# Fitting a helical minibinder to a YgjP-like metallopeptidase domain

How does a helix grip a surface where hydrocarbon and charge lie side by side? The target is a YgjP-like metallopeptidase domain-containing protein, and the site is a mostly helical patch of leucine, valine and aromatic side chains mixed with glutamine, lysine and arginine. A binder has to cover the nonpolar groups while leaving the polar ones access to water or a hydrogen-bonding partner.

Target sequence: MDTLRYLTGYPPAVLEQVRALIAQDKLGAVLAQRYPERHTVRTDRQLYDYVKEMKERYMRSSPTLHKAIYDNHLQVVKHALGTHTAISRVHGSRLKASREIRIAAIFRDAPAPFLQMIVAHELAHLKEPEHDKAFYQLCHHMAPDYHQLEFDLRLYLTQLALSPRD

Starting binder sequence: QKKKKKSYEEVLKKYKRYTRKLEIALKKFRKAQDSGDEDEESELEMASKLLTLIGKSVKLQQELQKLQLEAFIEEQ

Modelled complex:
């Protein structure tokens, strides 16, 4: 399996640059220094409260959210911005009228900014089904530096694949 | 047409600037690794700067691709 699979679609130059960080064993340390903040959102109930608070703060007129859960069977979408061809394994969260959000369980143990980023992503889909300009404006509103967080998340996932936690 | 071309050129100029910064940072990072003269904290700062520059370069490259695609679609 390709260790850079989360960076699929990026130019070869980007992959080479990331390989330089990996070869010097600096990627994990940089991410830990940049994202030291942990979160306490451990259970599905806590996740629902977290998502609901963010929704009420930033999306007051959006449809009612009925459910938010961590899902052990979800995989993070691998493709960069701009593709609509990725097959989402997010079960029912973005497509149902009752609005159900499922978060990949890997985010339970991820740094807090990554949880914020992925929840912002899923909430933005309540209003904007496509990954267009309006969608990303809403994401940036809810999660500052959204694009950098998305890139750093892909590097975080790459690091986990290189050194799986015991 | 002319406004979109000007926007593309502005993004391209920014992309080239960050790419140049990235090349300089990458050379410094590799030199520090090869020489061993820098302490761990300094090398970590270089790596963090490199990661930030890579991220900015990727964002700008994606914006350029989007502007190119939009121009292509309008011409069809």
């Amino acid at each position: 399996m390709d260790t850079l699979r989360y960076l699929t679609g990026y130019p070869p130059a980007v992959l080479e640059q990331v390989r330089a960080l990996i070869a010097q064993d600096k990627l994990g340390a940089v991410l830990a220094q940049r994202y030291p903040e942990r979160h306490t959102v451990r259970t599905d109930r806590q996740l629902y409260d977290y998502v609901k608070e963010m929704k009420e703060r930033y999306m007051r007129s959006s449809p009612t959210l009925h459910k938010a859960i961590y899902d052990n069977h979800l995989q993070v979408v691998k493709h960069a911005l701009g593709t609509h061809t990725a097959i989402s394994r997010v079960h029912g969260s973005r497509l149902k009228a009752s609005r159900e959000i499922r978060i990949a369980a890997i985010f339970r143990d991820a740094p807090a900014p990554f949880l914020q980023m992925i929840v912002a992503h899923e909430l933005a889909h309540l209003k904007e089904p496509e990954h267009d300009k309006a969608f990303y404006q809403l994401c940036h509103h809810m999660a500052p530096d959204y694009h950098q967080l998305e890139f750093d998340l892909r590097l975080y996932l790459t690091q986990l694949a290189l050194s799986p936690r015991d | 047409q002319k406004k979109k071309k000007k926007s593309y050129e502005e993004v391209l100029k920014k992309y080239k600037r960050y790419t140049r910064k990235l090349e300089i940072a990458l050379k410094k990072f590799r030199k520090a690794q090869d020489s061993g003269d820098e302490d761990e904290e300094s090398e970590l700062e270089m790596a963090s700067k490199l990661l930030t520059l890579i991220g900015k370069s990727v964002k700008l490259q994606q914006e350029l691709q989007k502007l190119q695609l939009e121009a292509f679609i309008e011409e069809q």

The binder is a 76-residue minibinder that meets the target with two helices, chiefly the second. All structures and binding effects here are computed estimates, untested by experiment. Each variant makes one mutation in the current lead, the best design so far, and is compared with it. The starting design is the first lead.

## T52->E

T52->E is predicted to impair binding severely. In the current lead, T52 on the binder's second helix hydrogen-bonds to target R34. Glutamate might seem a natural partner for arginine, but the variant has no reliable bound arrangement from which to read contacts. The longer, charged side chain may not fit where the small hydroxyl does. The lead keeps T52.

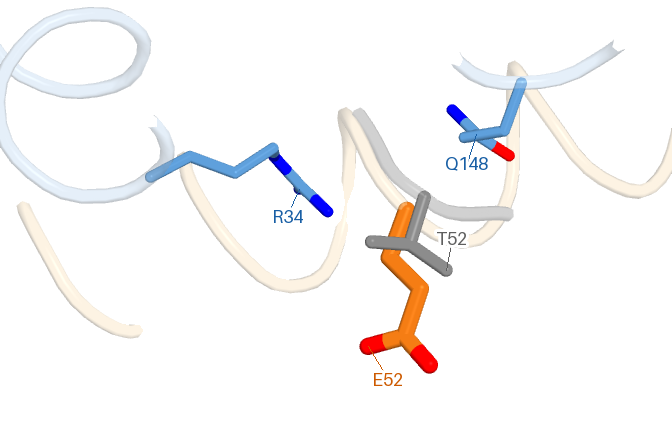
T52->E near target R34 and Q148, with the old side chain in gray, the new one in orange and target residues in blue. Here and below, any dashes link polar atoms that lie close in one sampled model; the text counts only contacts that most of the models share.

## Q62->E

With Q62->E, predicted binding stays about the same. Binder Q62, farther along the second helix, only grazes target Y10. The glutamate rests against target L81 instead, and binder F29 picks up target A20. Glutamate keeps the size and polar tip of glutamine, which may explain why it is tolerated. The mutation is not carried forward.

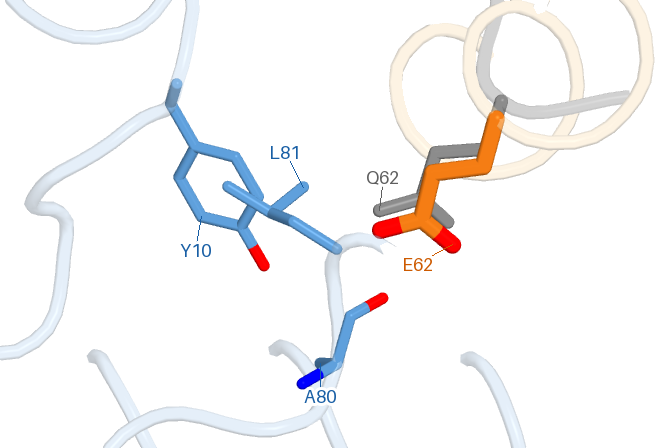
Q62->E with target Y10, A80 and L81.

## V58->M

V58->M makes no appreciable difference to predicted binding. Binder V58, on the second helix, lies against target Y10 and V14, and the longer methionine also reaches P11. Elsewhere, binder Q33 gains a hydrogen bond to target Q24, while binder F29 and A47 lose target K26, among other shifts. The gains and losses plausibly cancel, and valine stays.

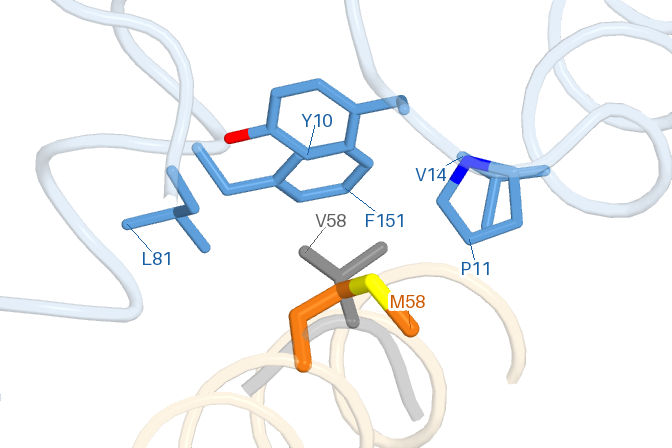
V58->M among target Y10, P11, V14, L81 and F151.

## L22->M

Predicted binding is also essentially unchanged by L22->M. This residue on the binder's first helix touches target Q17 as either leucine or methionine, both nonpolar and similar in volume. Other contacts are rearranged: binder L51 gains target L21 and a backbone hydrogen bond with Q148, while binder L44 loses target V30 and Q33. The lead retains leucine.

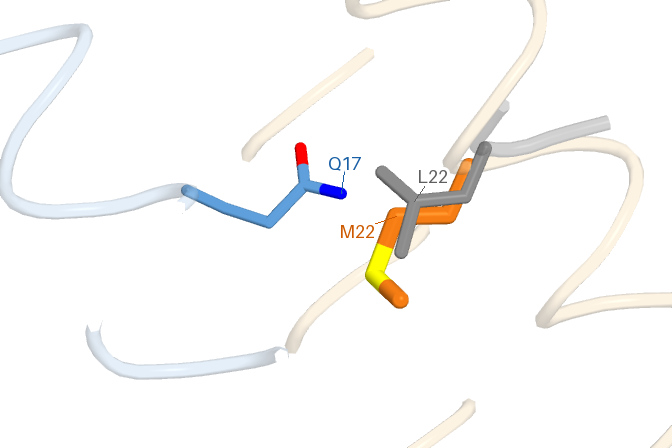
L22->M beside target Q17.

## E40->D

E40->D is predicted to leave binding much as it is. Binder E40, early in the second helix, makes only glancing contact with target K26, and so does aspartate. The charge is preserved and there is little contact to lose by shortening the side chain. The current lead is unchanged.

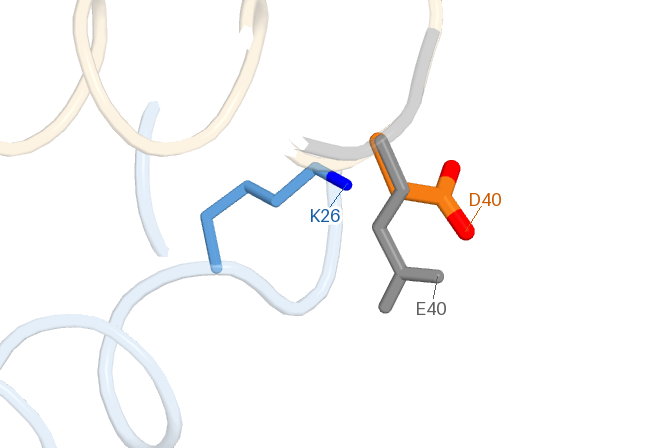
E40->D near target K26.

## T52->K

For T52->K, the prediction is a large impairment of binding. Lysine replaces the binder hydroxyl that hydrogen-bonds to target R34, and no dependable complex emerges. Repulsion from the arginine could contribute, but glutamate also fares very badly here, so the sign of the charge is an incomplete explanation. Both replacements are long and charged, and both remove the hydroxyl. Threonine remains.

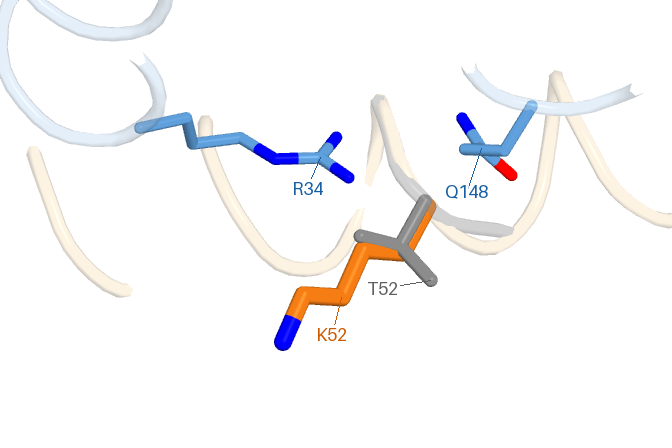
T52->K near target R34 and Q148.

## L44->T

L44->T is predicted to impair binding. From the second helix, binder L44 covers target A29, V30 and Q33. With threonine, the model cannot settle on a bound position. A shorter, more polar side chain probably leaves this largely nonpolar patch poorly covered, so the lead keeps its leucine.

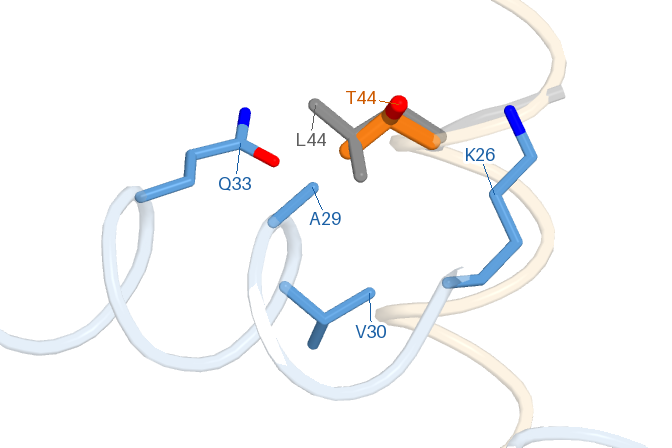
L44->T facing target K26, A29, V30 and Q33.

## Q62->L

Putting leucine at binder position 62, Q62->L, impairs predicted binding. The glutamine's faint contact with target Y10 gives way to no consistent target contact at all. So small a loss hardly explains the outcome. Since glutamate is tolerated, this position at the edge of the interface may prefer a polar side chain. Q62 stays.

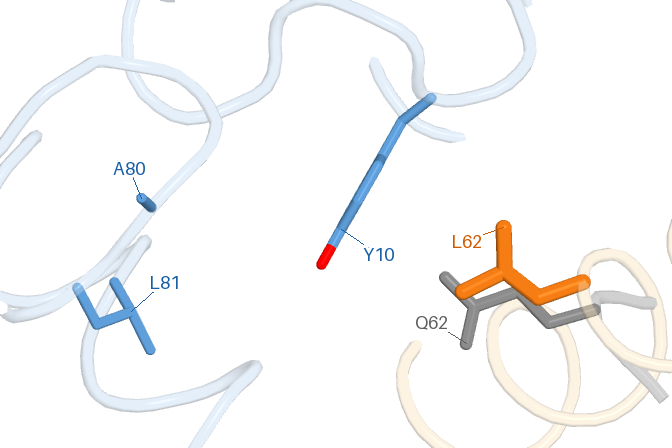
Q62->L with target Y10, A80 and L81.

## E43->D

E43->D has little effect on predicted binding. Binder E43, on the second helix, forms a salt bridge with target K26, which the shorter aspartate only brushes. Binder L51 also loses contact with target V30. The salt bridge seems to contribute little, as is common for ion pairs that compete with water. The lead keeps glutamate.

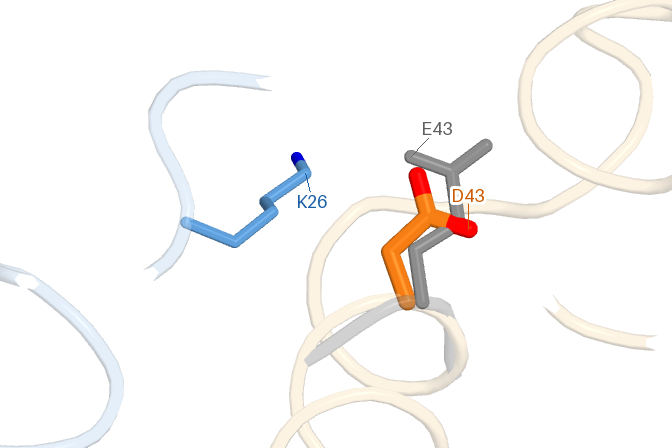
E43->D beside target K26.

## A47->L

A47->L is predicted to improve binding. On the second helix, the methyl group of binder A47 touches only target K26. Leucine keeps that contact and extends to target L21 and V30, probably filling nonpolar space that alanine leaves open. Lysine can be part of such a surface because its charged tip sits on a hydrocarbon stem.

Other contacts shift too. Binder Q33 trades simple contact with target Q24 for a hydrogen bond, binder S48 settles against target R34, and binder L51 gains a backbone hydrogen bond with target Q148. Binder L22 and F29 lose target Q17 and K26, respectively. This variant becomes the current lead.

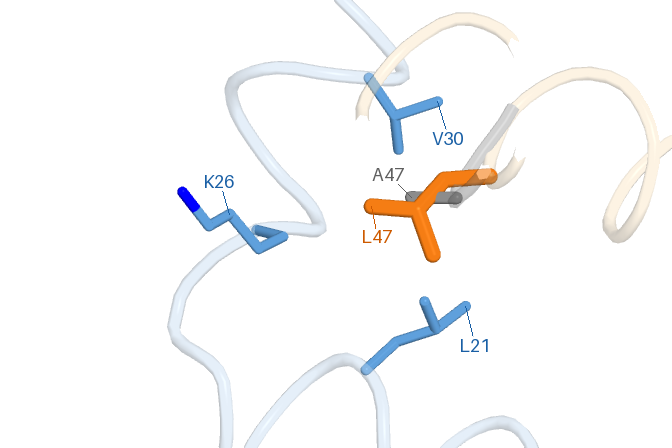
A47->L among target L21, K26 and V30.

## K14->Q

In the new lead, K14->Q leaves predicted binding about level. Binder position 14 is on the first helix, and neither lysine nor glutamine there makes lasting contact with the target. Removing a charge away from the contact surface appears to matter little. The mutation is not adopted.

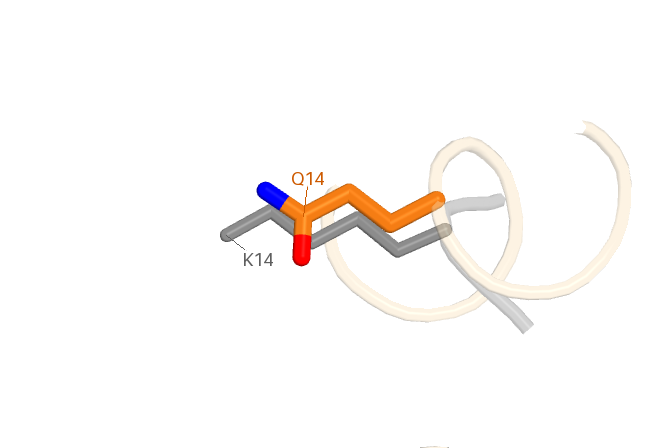
K14->Q, with no target residue close enough to be drawn.

## K66->R

No real change in binding is predicted for K66->R. Binder K66, toward the end of the second helix, skims target D132 and K133, while arginine skims only K133. Both side chains are long and positive, and neither forms a salt bridge with the aspartate. The lead retains lysine.

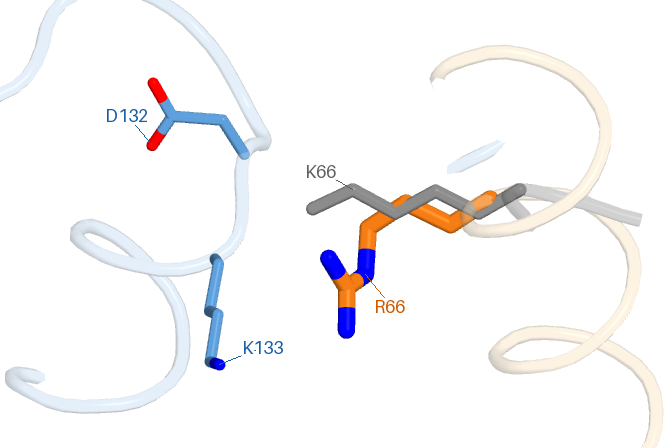
K66->R near target D132 and K133.

## L26->Y

L26->Y is neutral for predicted binding. Binder L26, on the first helix, lightly touches target Q17, and tyrosine touches target A20 just as lightly. The aromatic ring finds no substantial surface to cover, which suggests that added bulk needs a matching space to be useful. Leucine stays.

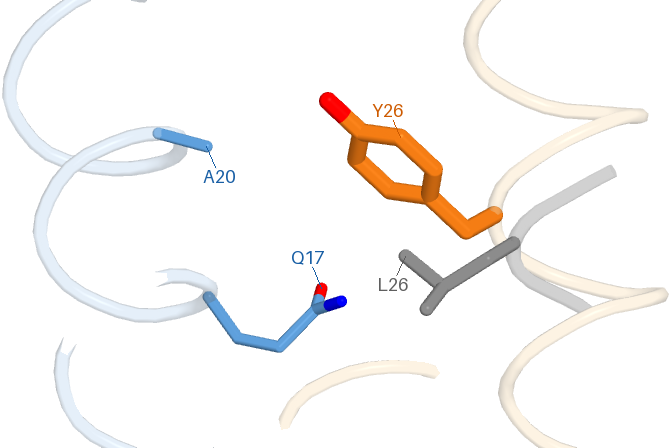
L26->Y with target Q17 and A20.

## I54->V

Trimming the side chain through I54->V is predicted to impair binding. In the current lead, I54 in the middle of the binder's second helix sits against target V14, Q17 and F151. Valine, one carbon smaller, keeps V14 and F151 but no longer reaches Q17. Nonpolar character alone seems insufficient here, and reach probably matters as well. The lead keeps isoleucine.

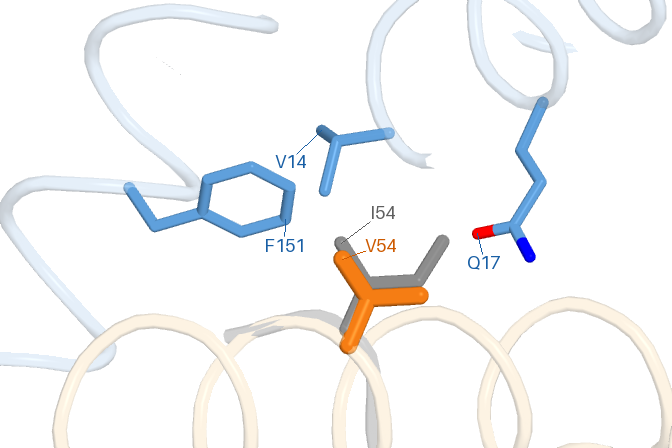
I54->V among target V14, Q17 and F151.

## I54->M

At the same position, I54->M improves predicted binding. Methionine contacts target V14, Q17 and F151, just as isoleucine does, so its direct partners do not explain the gain. Elsewhere, binder L44 gains target Q33, binder V58 gains target F151, and binder Q61 hydrogen-bonds to the backbone of target G9.

Methionine is longer, more flexible and unbranched, and it may let the whole helix seat more closely. That reading also fits the poorer result with the short, branched valine. The variant, carrying both L47 and M54, becomes the current lead.

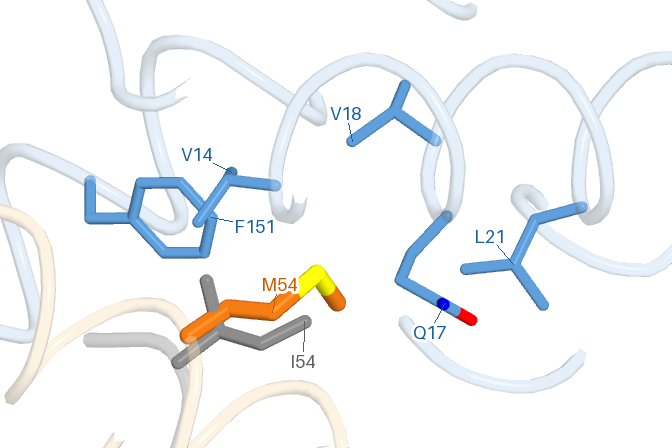
I54->M among target V14, Q17, V18, L21 and F151.

## T52->S

T52->S is predicted to preserve binding at about the same level. Serine lacks threonine's methyl group but keeps the hydroxyl, and the binder's hydrogen bond to target R34 survives. Set beside the glutamate and lysine variants, made in an earlier lead, this suggests that a small hydroxyl-bearing residue suits the position and that the methyl is dispensable. The lead stays with threonine.

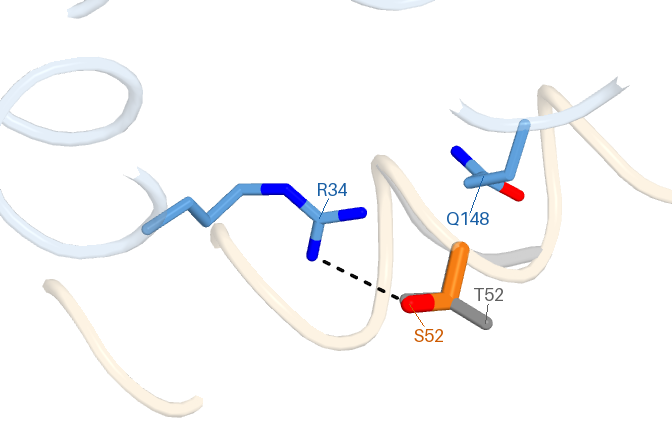
T52->S near target R34 and Q148.

## G55->T

G55->T is predicted to impair binding sharply. Binder G55, on the second helix, has no side chain and only just meets target Q148 and F151. Threonine presses against both and hydrogen-bonds to Q148, and binder V58 gains target P11.

However, binder L51 loses its backbone hydrogen bond with target Q148, binder V58 loses target F151, and binder Q61 loses its hydrogen bond to the backbone of target G9. The added side chain probably acts as a wedge where glycine allows a close approach. New local contacts can come at the expense of the wider fit, and the lead keeps glycine.

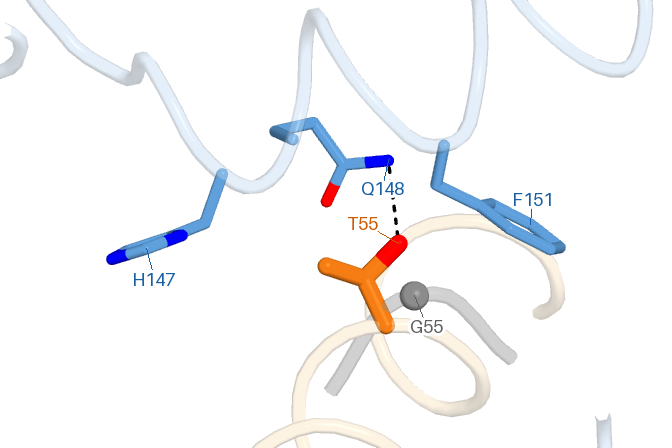
G55->T facing target H147, Q148 and F151.

## The resulting design

The best design carries A47->L and I54->M. Together they are predicted to improve binding greatly over the start, and the modeled interface is well defined.

Final binder sequence: QKKKKKSYEEVLKKYKRYTRKLEIALKKFRKAQDSGDEDEESELEMLSKLLTLMGKSVKLQQELQKLQLEAFIEEQ

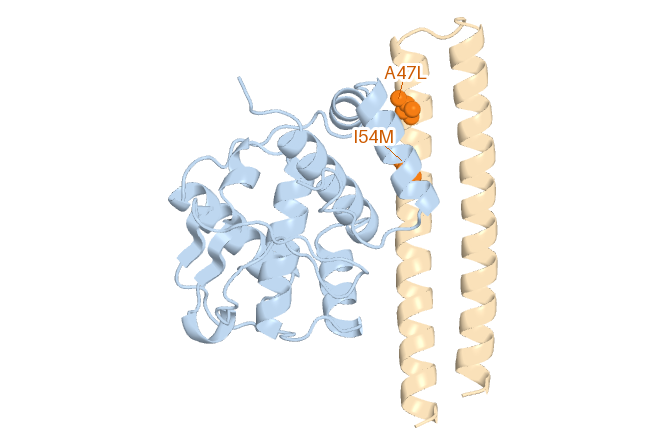
The whole final complex, with the target in pale blue, the binder in pale orange and the side chains that differ from the start as orange spheres.

## What this target wants from a binder

The predictions favor a nonpolar stripe along the binder's second helix, with each side chain sized to its space. Leucine at binder position 44 covers target A29, V30 and Q33, and leucine at 47 spans target L21, K26 and V30. Flexible methionine at 54 is preferred against target V14, Q17 and F151, while valine or methionine serves at 58, over target Y10 and V14. Binder L51 completes the stripe against target V30, R34 and L155, although no variant tests it.

Small residues are favored beside this stripe: threonine or serine at binder position 52 to hydrogen-bond with target R34, and glycine at 55 opposite target Q148 and F151. Binder Q33, S48 and Q61 add modeled hydrogen bonds to target Q24, R34 and G9, respectively, though their individual worth is untested. The substitutions tried at binder positions 14, 22, 26, 40, 43 and 66 make little predicted difference.

The predictions disfavor long charged side chains at binder position 52, threonine at 44 or 55, the shorter valine at 54, and leucine in place of a polar residue at 62. Overall, they favor filling open nonpolar space while keeping side chains small where the helix runs closest to the target.